# Shaping a minibinder against glutathione transferase GstA

A tryptophan sits in one of the helices of glutathione transferase GstA from Pseudomonadota, offering a broad aromatic face to a binding partner. The same site includes a methionine, a phenylalanine and several loops that mix nonpolar and charged groups. Here it is the target of a 79-residue minibinder.

Target sequence: MKLYYSPGACSQAPHIILNETNAEFELVKVDLATKITEHGEDFTKINPNGYVPALQMDNGEVLTEGVAIMQYLADLAPEKELAPKNATFARAKLQERLNYLTSELHKGFVPLFSDVSEQIKAGAKGNLAIKFSYLDSIIKQNSYLADSKFSIADAYLFVISNWTKMTGIDLSQWQNVSSLVSKVFNREAVQKTLNTEGLLA

Starting binder sequence: SKEVERRLKQLKRAMNSHIVDKDIRARLAEKYGPDATKPFTAEDVLRSGVKKLGKSEEDVLREILGDLRKNRREIVEQR

Co-folded model of the target and the binder:
């Protein structure tokens, strides 16, 4: 399997899961500005939308969308218990959390890095604060976002939450989110991922 | 000025955040001037960029932060 990625992008979440499952995989770095891979290839031939992550199987088939990739990888290693079984209410609750992360939290960062007014950026910070407060209340009850233990949802939350470091948003306002992000950071697979992406030193 | 100081603080946080990778640092050095093969600070990039581009500190800082914001926009737009 090949994972097409860019350091610090949401592709880091499936990268974490590949390491959590001890999968055999290769990494292909994509320059997001040019859409050229580190091997000089046109990445739009792999994913016409030009987004990372993209997971290419050994037979050449490509899966896109980070939350779809993470669920697929979790299901290839069910003994790692990174997601509940398919066709259960517990899996539906995981999917509820993943959808919230994608549509509400992740997308909520886009205005903060766009060429828009400071008033629009301030509104986006306020919206993110509402979303983080909601997630904080869930994590307070369960210690983890979607399960009573680490899951693919927590890996994704970790990646998104680190984007606050360039926004002026102080994550410590949400002590349960901050505590969870710290626990995820200390996982061996996460340390390996960050190191490989050039983000530890 | 007060605005230059504010923008420089933003650049320092961006460069120390562990989300600016080696490729982005290399592009900053290529455009703004410090040797990419050696560690450099936000102040080094600003000073070298002022000298290389012949622009004010405020203009150079605006350009640097604009380039980083565009990179961050690409990062958060992924799916």

All structures and effects described here come from computational prediction, and none has been confirmed by experiment.

In the starting model, the binder's fourth helix lies against target Trp163, Phe113 and Val110, while its tail reaches target Tyr51, Val52 and Glu65. Its first helix and the following loop meet target Met166 and Leu199. Each variant carries a mutation in the binder and is compared with the parent sequence, meaning the best design so far.

## The end of helix 4 and the tail

The Val76→Leu variant is expected to be a weaker binder than the parent sequence. Binder Val76, in helix 4, nestles against target Val110, Phe113 and Trp163, and its backbone hydrogen-bonds to target His106. The leucine variant cannot be placed reliably, so its contacts are unknown, but a longer side chain may fit this nonpolar space less well.

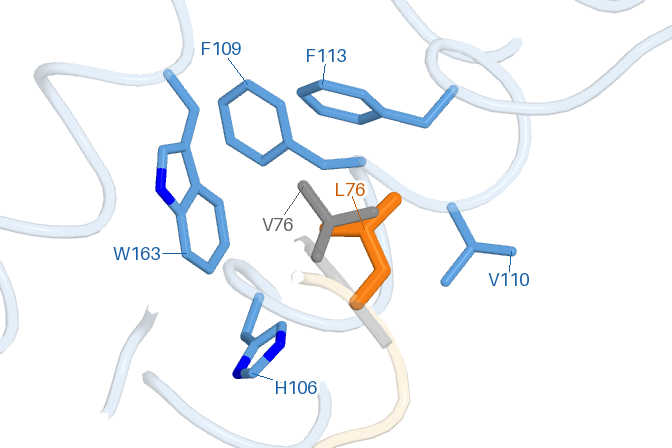
Val76→Leu, with the old side chain in gray, the new one in orange, and target residues including His106, Phe113 and Trp163 in blue. Dashes in these pictures mark polar contacts in a single prediction; some don't hold up in repeat predictions, and the text doesn't count them.

Arg79→Ala is also expected to give a weaker binder. The binder's terminal arginine forms a salt bridge with target Glu65, rests against target Tyr51 and makes backbone hydrogen bonds with target Val52 and Gly66. No dependable arrangement emerges with alanine, which presumably lacks the charge and reach to hold the tail there.

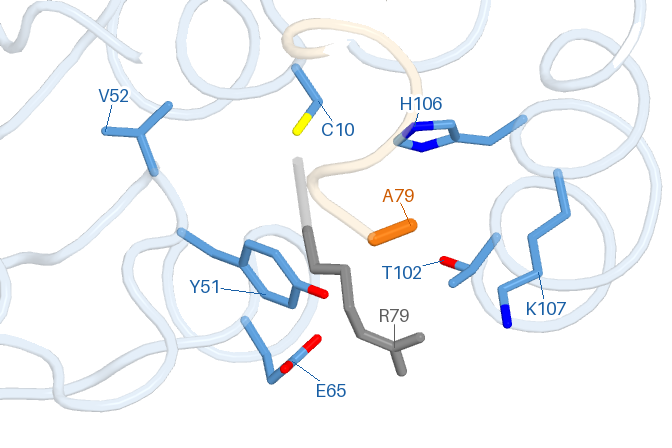
Arg79→Ala beside target Tyr51, Val52, Glu65 and Lys107.

## The loop after helix 1 and the C-terminal end

With Ser17→Trp, the expected result is a weaker binder. Binder Ser17, in the loop after helix 1, only grazes target Lys165 and Met166. The variant's position on the target is uncertain, though one plausible reading is that the loop has no room for so large a ring.

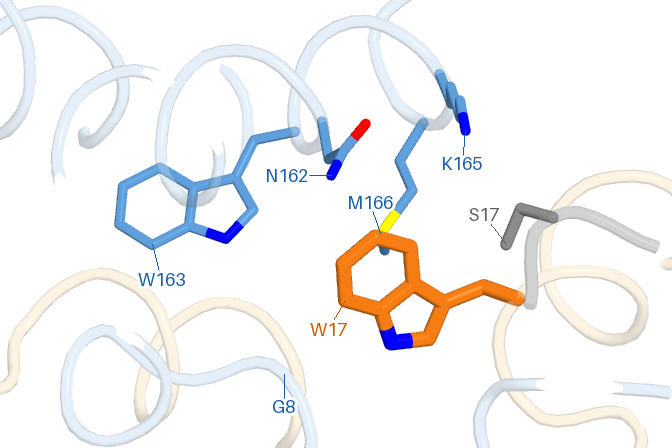
Ser17→Trp near target Asn162, Trp163, Lys165 and Met166.

Glu77→Met leaves predicted binding about the same, and the parent sequence stays. Binder Glu77, in helix 4, makes only glancing contact with target Tyr51 and Val110, so there may be little to lose. The model is too unsure of the new complex to say what methionine touches.

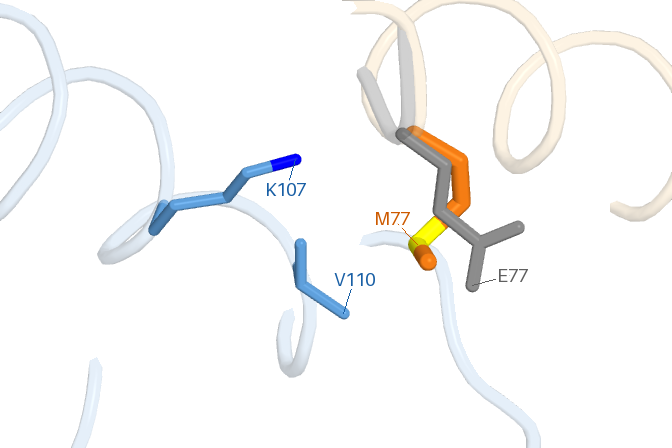
Glu77→Met next to target Lys107 and Val110.

A weaker binder is expected from Val76→Tyr. Valine's seat among target Val110, Phe113 and Trp163 has no trustworthy counterpart in the variant's model. Since both leucine and tyrosine fall short, the likely limit is size or shape, with a compact, branched side chain preferred.

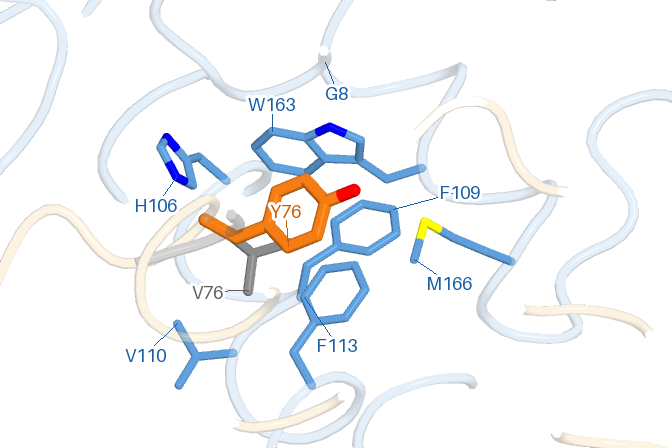
Val76→Tyr among target Phe109, Val110, Phe113 and Trp163.

The Arg79→Ile variant is likewise expected to be a weaker binder. Isoleucine offers more nonpolar surface than alanine and, like it, removes a positive charge near target Lys107, yet the binder again has no well-defined placement. Neither replacement can pair with target Glu65, which suggests that arginine's contacts outweigh any repulsion.

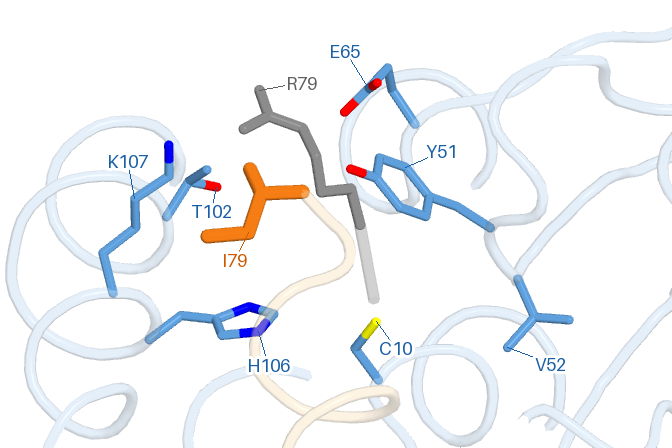
Arg79→Ile with target Tyr51, Val52, Glu65 and Lys107.

Ser17→Gly is expected to make a much stronger binder, and this variant becomes the parent sequence. Where serine merely brushed the surface, the glycine backbone hydrogen-bonds to target Lys165. Nearby positions gain too: binder Arg13 bonds to the backbone of target Ile169, binder His18 meets target Leu200, and binder Ile19 meets target Asn162. Glycine has no side chain and permits unusual backbone angles, so it probably lets the loop settle closer. That would also fit the result with tryptophan.

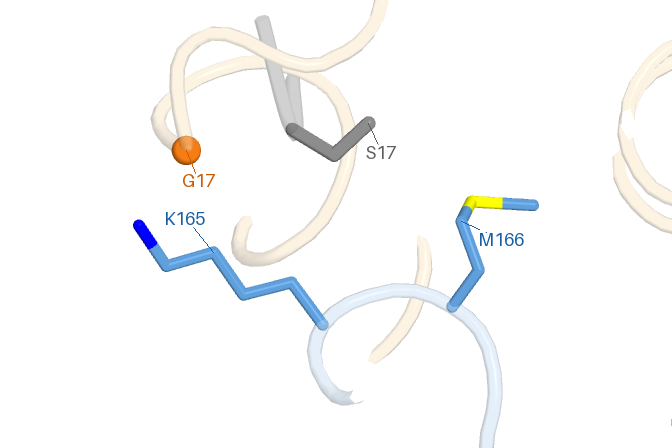
Ser17→Gly beside target Lys165 and Met166.

## Helix 1 and its loop along target Met166 and Leu199

On this parent sequence, Gln10→Leu is expected to yield a weaker binder and is set aside. Binder Gln10, in helix 1, just skims target Lys165 and Met166, whereas leucine lies against that methionine. Such a nonpolar pairing looks reasonable, and the contacts do not explain the loss.

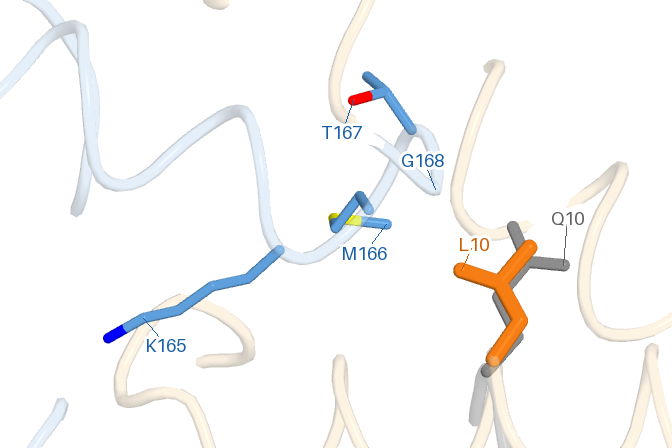
Gln10→Leu facing target Lys165, Met166, Thr167 and Gly168.

The Ala14→Ser variant is expected to be a weaker binder. One turn along helix 1, binder Ala14 presses its methyl group against target Met166, while serine keeps no lasting contact. Binder Arg13 and Gly17 lose their hydrogen bonds to target Ile169 and Lys165, although binder Arg73 gains one to target Ser114. A hydroxyl probably suits this nonpolar spot poorly and unsettles its neighbors.

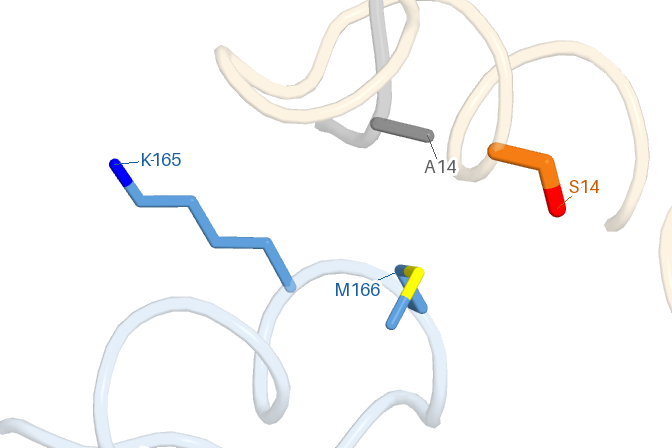
Ala14→Ser next to target Lys165 and Met166.

For His18→Pro, the expectation is a much weaker binder. In the binder's loop, His18 lies against target Phe185, Leu199 and Leu200 and hydrogen-bonds to the Leu199 backbone. Proline touches target Lys165 instead, and binder Arg13, Ala14 and Gly17 all lose contacts. Proline cannot donate a hydrogen bond, and its rigid ring may also redirect the loop.

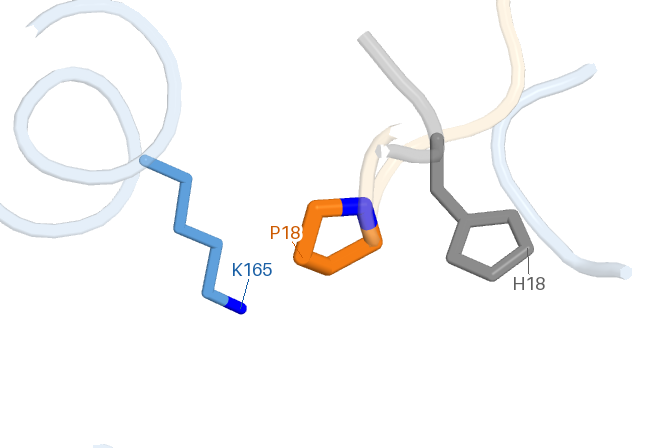
His18→Pro near target Lys165, with the old binder overlaid on the new pose.

Asp21→Glu, too, is expected to produce a much weaker binder. Binder Asp21 fits against target Pro7 and Leu199 at the loop's end, but glutamate makes only faint contact with target Met166. Binder Arg13, Ala14 and Gly17 again lose contacts. Because the charge is unchanged, the extra length is the likely problem: even a conservative mutation can disturb a whole segment.

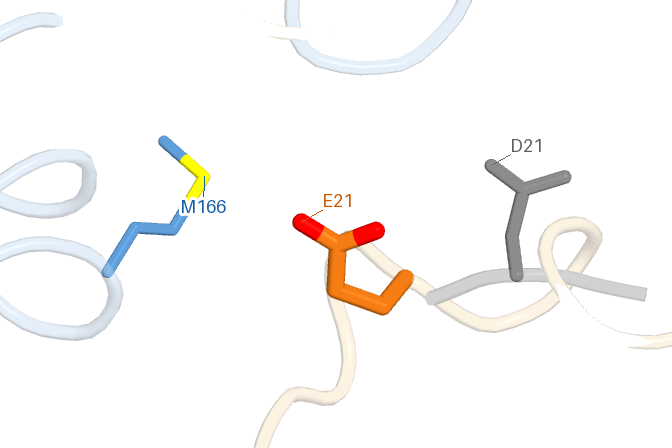
Asp21→Glu near target Met166, with the old binder overlaid on the new pose.

## Around target Trp163 and Met166

The Arg72→Met variant is expected to be a much stronger binder and takes over as the parent sequence. In helix 4, binder Arg72 already leans on target Phe113 and Met166. Methionine keeps those partners and adds target Trp163, while binder Val76 gains target Phe109. Some contacts go, including those of binder Ile19 with target Asn162 and Lys165. A flexible, uncharged side chain probably suits this aromatic and sulfur-containing patch because it fills space without the cost of burying a charge.

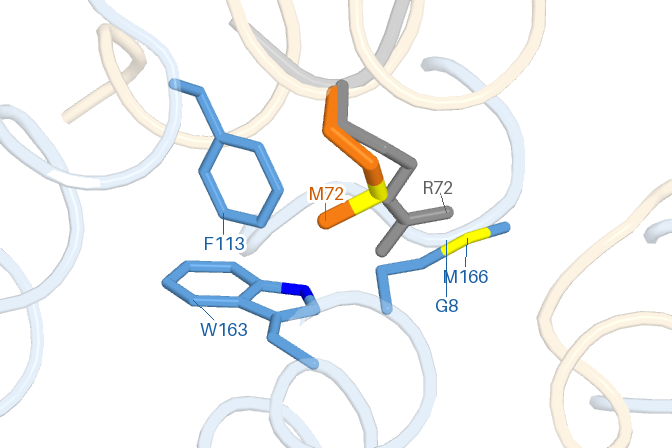
Arg72→Met among target Phe113, Trp163 and Met166.

Applied to the new parent sequence, Gln10→Leu is expected to give a stronger binder and is carried forward. Glutamine now has no persistent target contact, and leucine once more reaches target Met166. That contact alone cannot explain the reversal, since it also formed before. The two backgrounds differ only at binder position 72, so leucine may pay off when methionine, rather than arginine, shares the surface of target Met166. A rejected mutation can deserve another look after its surroundings change.

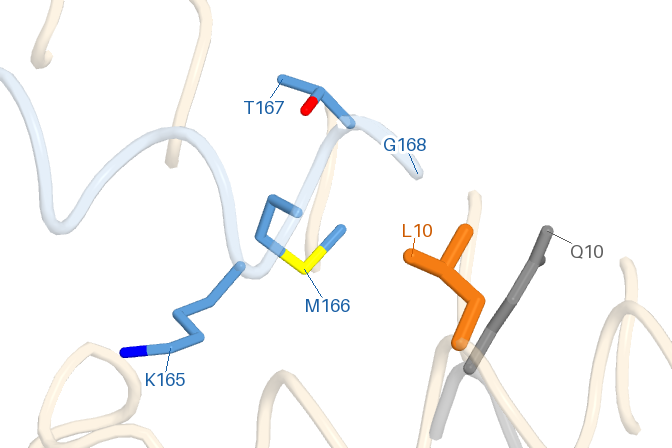
Gln10→Leu alongside target Lys165, Met166, Thr167 and Gly168.

In this background, His18→Pro is expected to make a weaker binder. Proline exchanges histidine's contacts with target Phe185, Leu199 and Leu200 for target Asn162, Trp163, Lys165 and Met166. Binder Asp21 gains a salt bridge with target Lys29 but leaves target Leu199, and binder Lys22 loses its backbone hydrogen bond to target Gly198. The new contacts apparently cannot replace the hold on the target's C-terminal loop.

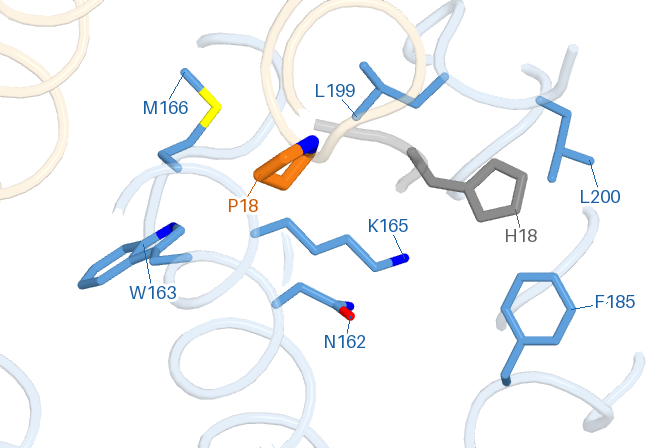
His18→Pro with target Trp163, Met166, Phe185, Leu199 and Leu200.

A much weaker binder is expected with Ile19→Ser. Binder Ile19 extends from the loop to target Trp163, whereas serine touches target Met166, and binder Ile75 also loses target Gly8. A small polar group is probably a poor substitute for a branched hydrocarbon against the tryptophan ring.

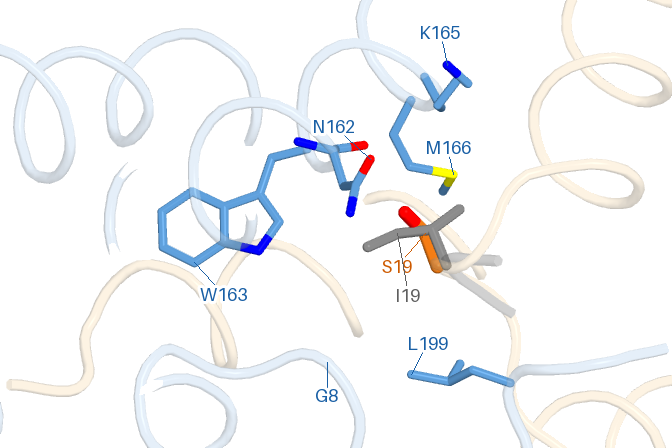
Ile19→Ser near target Gly8, Trp163 and Met166.

## Beside target Lys107 and Leu199

Made on the current parent sequence, Glu77→Met is expected to bind about equally well and is not kept. Both residues hydrogen-bond to target Lys107 through the binder's backbone, which may explain why the side chain matters little. Methionine adds contact with target Val110, and binder Val76 gains a backbone bond to target Lys107, without a clear predicted benefit.

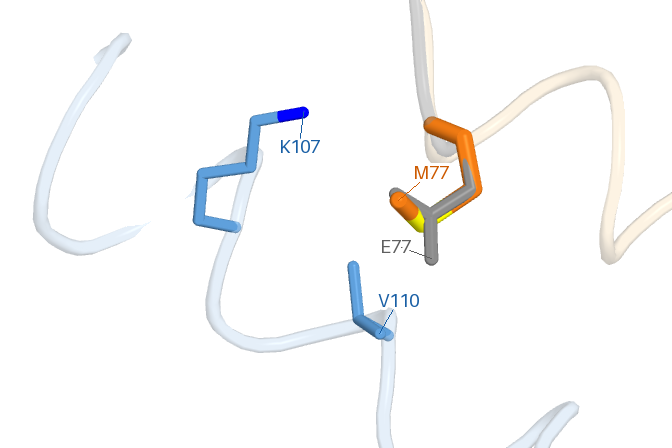
Glu77→Met beside target Lys107 and Val110.

The Val20→Trp variant is expected to be a much weaker binder. In the binder's loop, Val20 scarcely reaches target Gly198 and Leu199, and tryptophan makes no firm contact either. Binder Asp21 loses target Leu199, binder Lys22 loses its bond to target Gly198, and binder Ile75 loses target Gly8, though binder Glu74 picks up target Ala33. The bulky ring likely displaces the loop, so light contact need not mean spare room.

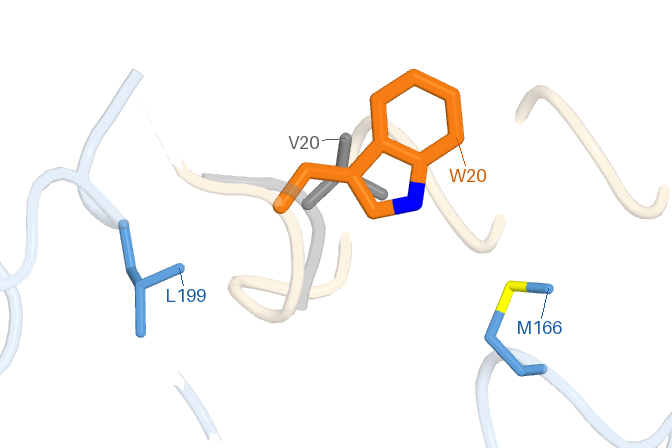
Val20→Trp near target Met166 and Leu199.

## The whole interface

The best design of the series carries Gln10→Leu + Ser17→Gly + Arg72→Met and is expected to be a much stronger binder than the start, with a confidently modelled interface.

Final binder sequence: SKEVERRLKLLKRAMNGHIVDKDIRARLAEKYGPDATKPFTAEDVLRSGVKKLGKSEEDVLREILGDLRKNMREIVEQR

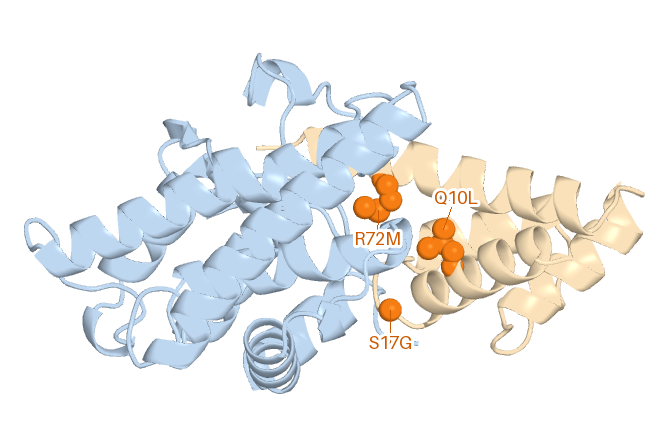
The final complex, with the target in pale blue, the binder in pale orange, and Gln10→Leu + Ser17→Gly + Arg72→Met marked by orange spheres.

The predictions favor nonpolar cover over target Phe113, Trp163 and Met166. On the binder, that means methionine at 72, a compact valine at 76, isoleucine at 19 and alanine at 14, with leucine at 10 once Met72 is present. Binder Ile75 and Gln78 also sit in the modelled interface, although neither is varied here.

Around this core, the predictions favor a closely fitted binder loop, with glycine at 17, histidine at 18 to bond with the backbone of target Leu199, and the short aspartate at 21. In the binder's tail they favor Arg79, paired with target Glu65, while position 77 accepts either glutamate or methionine. The binder changes they argue against are added bulk at 17, 20 or 76, proline at 18, serine at 14 or 19, a longer acid at 21 and a nonpolar residue at 79.